Swapping side chains in a minibinder against a protein-tyrosine-phosphatase

Target, a protein-tyrosine-phosphatase from Pancrustacea (possibly a single domain of it): MQLAVRRVPPRFSMAPESVYEVMPGASLSITCVAVGSPMPYVQWKKDMTVEMTENLITKNVLQLDNIQESANYTCQAQSTLGLVTKDVSVKVQDDWWTPIVAL

Starting binder, 84 residues: PSEEMQKRYMKAYEAYEELLENPTLDKAREYAAFMRELVEIAREYVEELKAEGEESEEARLELETVEAYYADAEEVLAELEAAA

Here is the predicted structure of the unmutated complex.
């Protein structure tokens, strides 16, 4: 069996972008997929410490609704063979369209 | 399909660990069957999106991922069958 069963550390097969810019009140779904053997557990965290999702096998989607403030998130993929992370910044865009009528 | 996929990933993960502990034909067949189910579900979702005129890179990459897992499962099964 040792010849048939591979041991491959985690790696991202679908990594999110490093930065997302959104308007206040927007919603965003950020997907993270990792592969390996054993299959890695994937989890989203805020500020490297706060668990945002359950720890799921292979794929995890961070759902952010009604975004009002910028924040940093990390997708973590882990197995007994290693750990990889991808940092994601969600930035709330100041209203780049400032209507003249607002004055 | 996301909740159904996670249930199936969990069953496949458990079968994989059992196969590592006790590499028998029965365990290899069980693992391959769970991976095949994952492929079927992922493929159906991709086809549903196509039928609606939609495309999803996420759905296609997930299908590719589970197809790779299934190919590995079949490889393990074939090696055990050849050794029997």

Every structure and binding effect described here is a computed prediction, and none has been measured.

1. Q: Suppose we swap the binder's Tyr31 to Phe, Glu62 to Leu and Tyr69 to Leu. What happens to binding? A: Predicted binding decreases, so the starting design remains the template that we edit and compare against. On helix 3, Glu62 forms a salt bridge with the target's Lys59, while Tyr69 rests on its Met39 and hydrogen-bonds to its Gly36 backbone. Tyr31, on helix 2, only grazes Met39. Leucine can supply neither polar interaction, which may explain the loss, but the variant cannot be placed reliably on the target and no swap can be singled out.

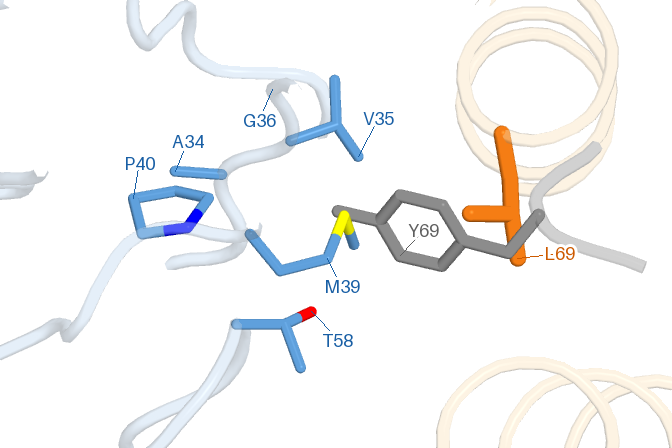
Tyr69 to Leu near the target's Val35, Gly36 and Met39, with the old side chain in gray, the new one in orange and target residues in blue. Only one of the repeated predictions is pictured each time, with dashes for its possible hydrogen bonds; the text follows the consensus of the predictions, so the two can differ.

2. Q: Is Gln6 to Arg a gain-of-affinity swap? A: No, it reduces predicted affinity, and the template stands. Gln6, on helix 1, lies against the target's Leu56 and hydrogen-bonds to the backbone of its Ile57 and Lys59. This template may depend on those bonds, which a longer, charged side chain could struggle to reproduce. With no dependable model of the variant's complex, that remains an inference.

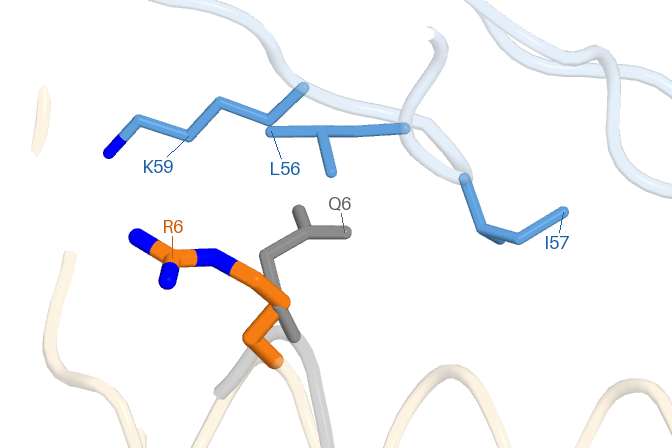
Gln6 to Arg beside the target's Leu56, Ile57 and Lys59.

3. Q: Could Tyr16 to Gln weaken the interaction with the target? A: Unlikely; it is predicted to strengthen it greatly, and this variant becomes the template. On helix 1, tyrosine touches the target's Val5 and Pro38 and hydrogen-bonds to its Ser37. Glutamine instead lies along Ser37, Pro38 and Met39 and hydrogen-bonds to the Met39 backbone. The slimmer side chain seems to let the helix settle differently, since the binder's Ala12 now reaches Met39 and its Leu20 reaches Arg7 and Pro38. The gain comes even though Gln6 loses its bond to the target's Ile57, Glu58 its salt bridge to Lys59, and Thr65 its contact with Val35.

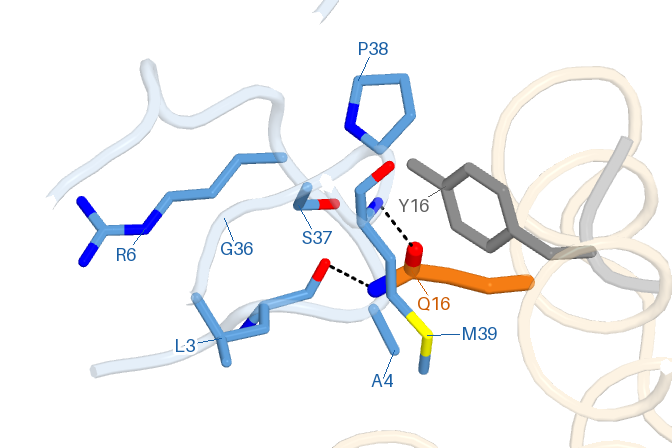
Tyr16 to Gln next to the target's Ser37, Pro38 and Met39.

4. Q: Do Glu21 to Lys, Tyr69 to Lys and Glu79 to Ala together strengthen binding? A: No, modelled binding gets much weaker, and we keep the template. Glu21 on helix 1 only brushes the target's Arg7, and Glu79 on helix 3 now has no lasting contact. Tyr69 has the most to lose, as it covers the target's Val35 and Met39 and bonds to the Gly36 backbone. A charged lysine is plausibly a poor substitute on that nonpolar patch, though no trustworthy pose emerges and the swaps are not tested apart.

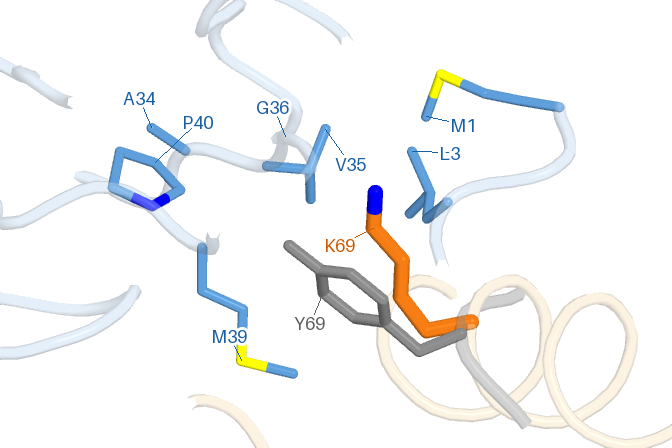
Tyr69 to Lys near the target's Val35, Gly36 and Met39, with the variant overlaid on the template's pose.

5. Q: With Met10 to Arg, Ala12 to Ile and Glu62 to Gly, would the binder hold the target more firmly? A: No, it is expected to hold far less firmly, and the swaps are dropped. On helix 1, Met10 touches the target's Tyr41 and Ile57, whereas arginine retains only Ile57. Isoleucine meets the target's Met39 as Ala12 does. Glycine gives up Glu62's packing and salt bridge with Lys59, and it generally destabilizes helices. A few contacts appear elsewhere, but the binder's Gln16 and Tyr31 both stop packing on Met39. Any of these changes could contribute.

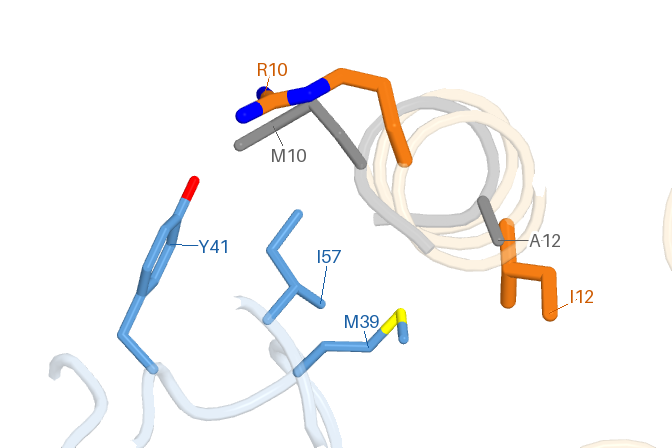
Met10 to Arg and Ala12 to Ile facing the target's Met39, Tyr41 and Ile57.

6. Q: Now we introduce Glu62 to Met by itself. What happens to binding? A: Computed binding falls sharply, so Glu62 stays. Methionine still leans on the target's Lys59 but cannot pair with its charge. The binder's Glu58 picks up a salt bridge to that lysine, evidently without making up the loss. Meanwhile the binder's Tyr9 leaves the target's Thr58, Ala12 leaves Met39, and Thr65 loses its hydrogen bond to Ser13. This single swap suggests that the acid at position 62 helps keep the wider interface aligned.

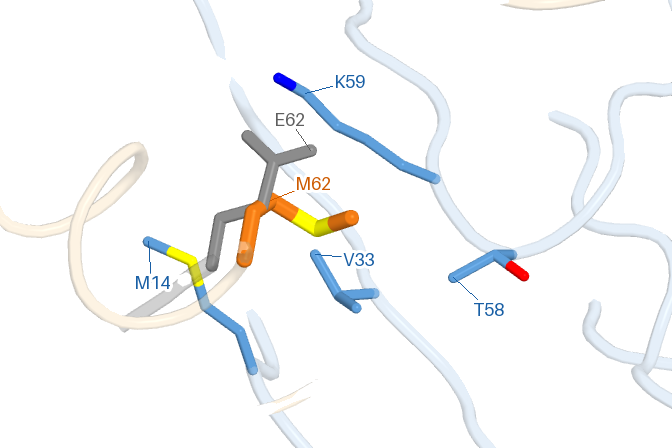
Glu62 to Met beside the target's Thr58 and Lys59.

7. Q: Is the combination of Gln16 to Tyr, Tyr31 to Glu and Asp72 to Asn a gain in affinity? A: No, predicted affinity is greatly reduced, and the template is unchanged. Restoring tyrosine at position 16 undoes the favorable swap of variant 3, which could be reason enough. Glutamate also puts a charge where the Tyr31 ring now rests on the target's nonpolar Met39. Asp72, on helix 3, has no stable contact to lose. The variant's position on the target is too uncertain to reveal new contacts.

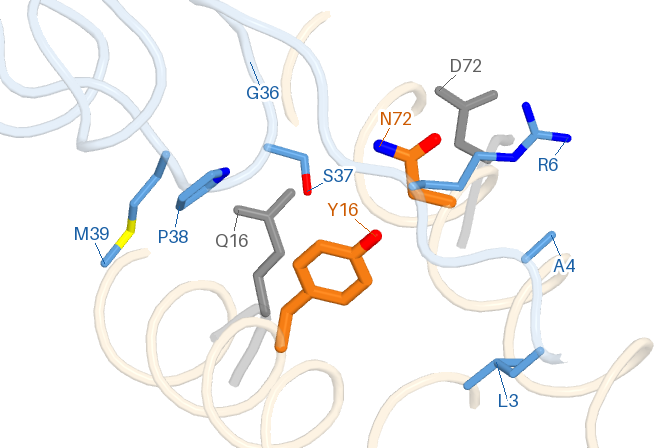
Gln16 to Tyr and Asp72 to Asn, shown with the target's Arg6, Ser37, Pro38 and Met39.

8. Q: Could Gln6 to Glu, Gln16 to Tyr and Lys27 to Gly weaken the interaction? A: Yes, the prediction is a much weaker interaction, and none is kept. Gln16 and its bond to the target's Met39 backbone are again removed. Glutamate introduces a negative charge where Gln6 touches the target's Leu56, and glycine may loosen helix 2, although Lys27 has no steady hold on the target. Variant 3 makes position 16 the leading suspect, but there is no convincing bound model to check.

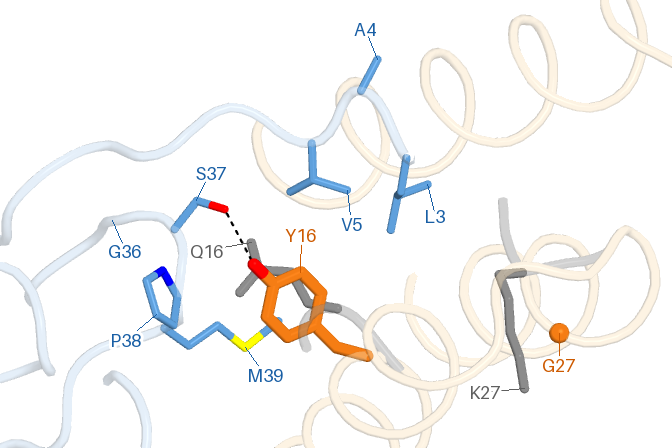
Gln16 to Tyr and Lys27 to Gly, shown with the target's Val5, Ser37, Pro38 and Met39.

9. Q: Does Tyr13 to Phe strengthen binding? A: No, predicted binding stays about the same, and the template keeps tyrosine. Either ring sits on helix 1 against the target's Met39, Tyr41 and Ile57. The two differ only by a hydroxyl, so the ring's packing appears to be what this largely hydrophobic patch uses.

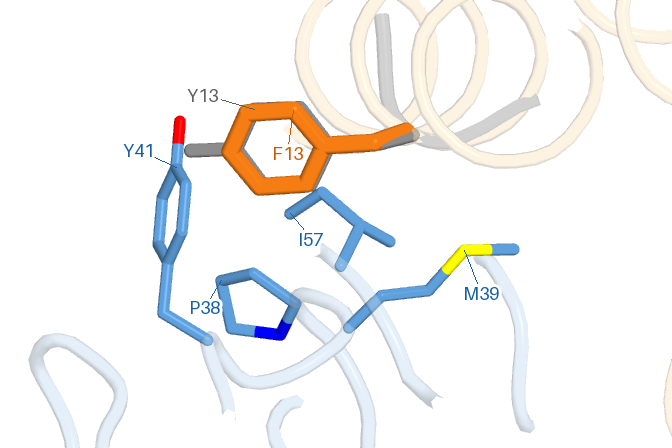
Tyr13 to Phe among the target's Met39, Tyr41 and Ile57.

10. Q: If the binder carried Tyr31 to Glu, Tyr69 to Met and Asp72 to Lys, would it grip more firmly? A: No, far less firmly by prediction, so the template stands. Both tyrosines touch the target's Met39, and both rings disappear here. Methionine is nonpolar but lacks the hydroxyl for bonding to the target's Gly36 backbone. Position 72 reverses its charge, though it has no regular partner. Uncovering Met39 is a reasonable explanation, but the swaps come together and the variant finds no reliable pose.

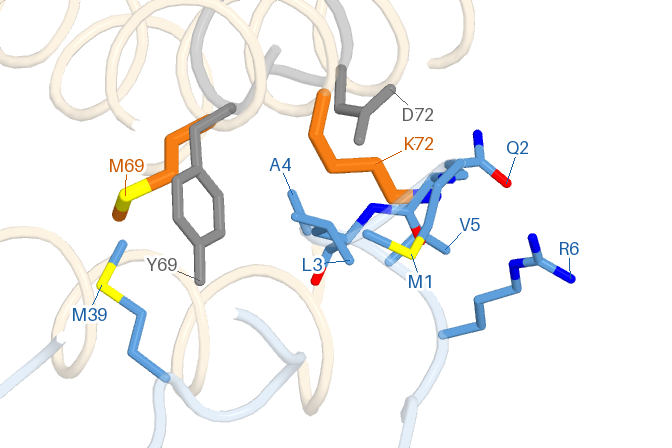
Tyr69 to Met and Asp72 to Lys with the target's Val5, Arg6 and Met39, the variant superimposed on the template's pose.

11. Q: Say we introduce Glu79 to Arg. What happens to binding? A: Predicted binding stays put, and so does the template. Near the end of helix 3, glutamate makes no persistent contact, and arginine merely skims the target's Leu3. That even a charge reversal matters so little suggests this position lies at the fringe of the interface.

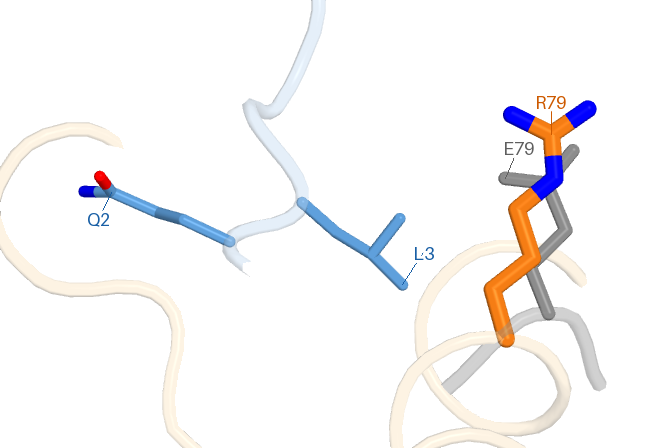
Glu79 to Arg near the target's Gln2 and Leu3.

12. Q: Do Gln6 to Val, Gln16 to Tyr and Asp72 to Lys amount to a gain in affinity? A: No, computed affinity drops steeply, and we retain the template. Valine is shorter than the glutamine that reaches the target's Leu56, and it is less comfortable in a helix. Asp72 has no steady partner to give up. The new contacts cannot be modelled with confidence, but variants 7, 8 and 12 share the return to Tyr16, and all fare much worse, consistent with a preference for glutamine beside the target's Pro38 and Met39.

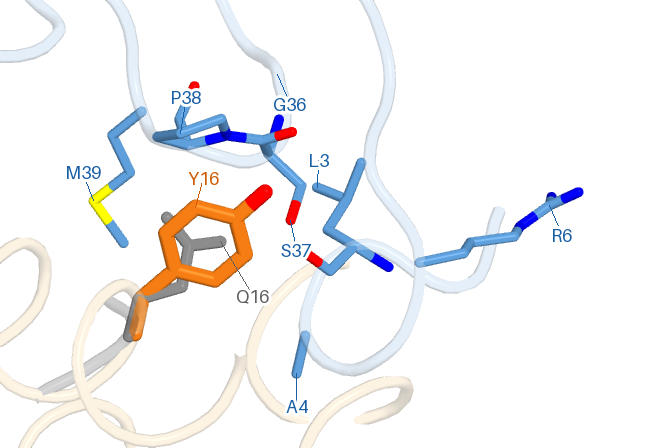
Gln16 to Tyr by the target's Ser37, Pro38 and Met39, with the variant placed on the template's pose.

13. Q: Could Tyr13 to Phe, Leu61 to Ile and Glu79 to Arg weaken the interaction? A: Unlikely; it is predicted to stay similar, and the template is kept. Phe13 preserves the packing on the target's Met39, Tyr41 and Ile57, and Arg79 finds no lasting partner. On helix 3, isoleucine touches the target's Met14 just as Leu61 does, so either nonpolar shape seems acceptable. Elsewhere the binder's Thr65 gains contact with the target's Val35 while its Val76 loses Ala4.

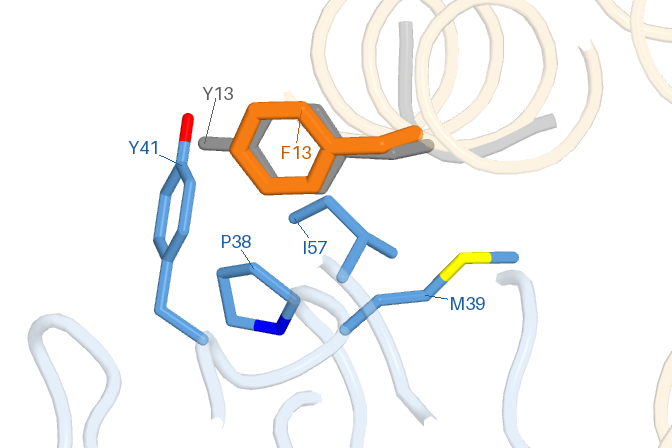
Tyr13 to Phe against the target's Pro38, Met39, Tyr41 and Ile57.

14. Q: Do Gln6 to Arg, Glu17 to Gln and Phe34 to Glu strengthen binding? A: Yes, predicted binding strengthens, and all three pass into the new template. Arg6 lies on the target's Leu56 as glutamine does. On helix 1, Gln17 only grazes the target's Pro38, where Glu17 packs, and position 34 on helix 2 has no steady contact either way. These contacts do not explain the gain, and no one swap earns the credit. Gln6 to Arg was unfavorable in variant 2, perhaps because glutamine then made backbone hydrogen bonds that it had lost before this variant, though the accompanying swaps could also account for the difference.

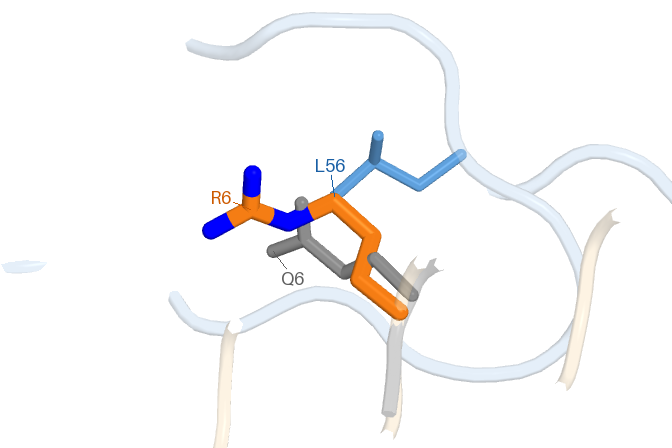
Gln6 to Arg next to the target's Leu56.

15. Q: Given Leu20 to Ala, would the binder hold on more firmly? A: No, less firmly in the model, so leucine stays. Leu20, on helix 1, nestles among the target's Val5, Arg7 and Pro38, and its backbone hydrogen-bonds to Arg7. Alanine keeps only a faint touch on Val5, probably because it is too small to fill the space. A new salt bridge from the binder's Asp72 to the target's Arg6 does not compensate.

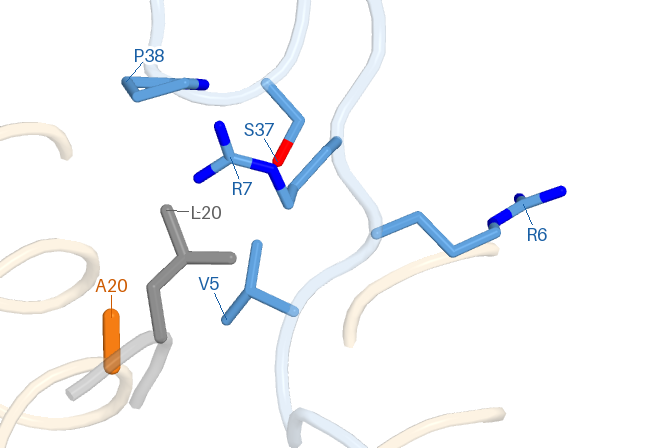
Leu20 to Ala near the target's Val5, Arg7 and Pro38.

16. Q: Suppose we introduce Tyr9 to Leu. What happens to binding? A: Predicted binding decreases greatly, and the template keeps Tyr9. From helix 1, its ring spans the target's Ile57, Thr58 and Lys59, while leucine reaches only Ile57. The binder's Ala12 also loses the target's Met39, and its Glu58 trades contacts with Met14 and Thr31 for packing and a salt bridge with Lys59. Being nonpolar is apparently not enough here, and the ring's breadth may keep the neighboring contacts in place.

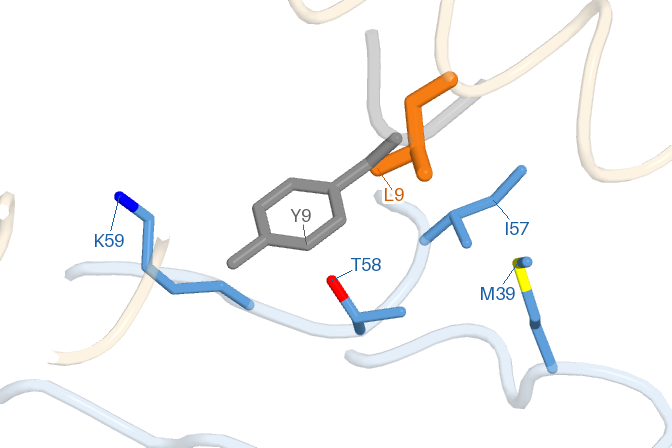
Tyr9 to Leu alongside the target's Ile57, Thr58 and Lys59.

The best design overall is variant 14, which carries Gln6 to Arg, Tyr16 to Gln, Glu17 to Gln and Phe34 to Glu. It is predicted to bind far better than the starting design, with a confidently modelled interface.

Final binder: PSEEMRKRYMKAYEAQQELLENPTLDKAREYAAEMRELVEIAREYVEELKAEGEESEEARLELETVEAYYADAEEVLAELEAAA

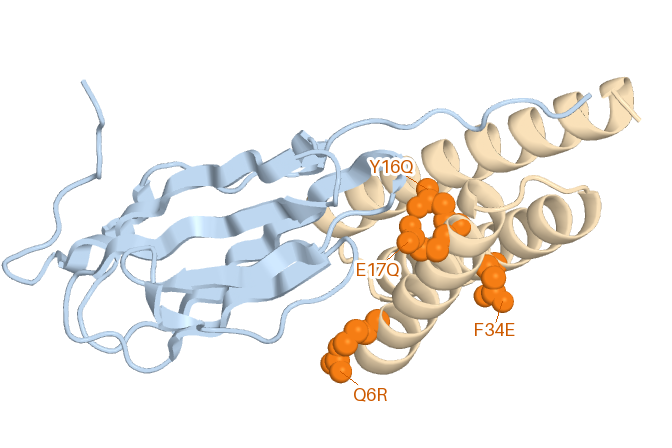
The whole final complex, with the target in pale blue, the binder in pale orange and the side chains that differ from the start as orange spheres.

What does this target want from a binder? The predictions favor a helix 1 with a broad ring at position 9 over the target's Ile57 to Lys59, glutamine at 16 bonding to the Met39 backbone, and a nonpolar side chain of leucine's size at 20 among Val5, Arg7 and Pro38. On helix 3 they favor glutamate at 62, paired with the target's Lys59. Single swaps support each of these choices.

The predictions also lean toward keeping the binder's Met10 on Tyr41 and Ile57, Tyr31 on Met39, and Tyr69 on Val35, Gly36 and Met39, although these are changed only in combinations. There is latitude for tyrosine or phenylalanine at 13, leucine or isoleucine at 61, and either charge at 79, while the value of arginine at 6 depends on the rest of the design. The changes they disfavor most clearly are restoring tyrosine at 16, shrinking the side chain at 9 or 20, and removing the acid at 62.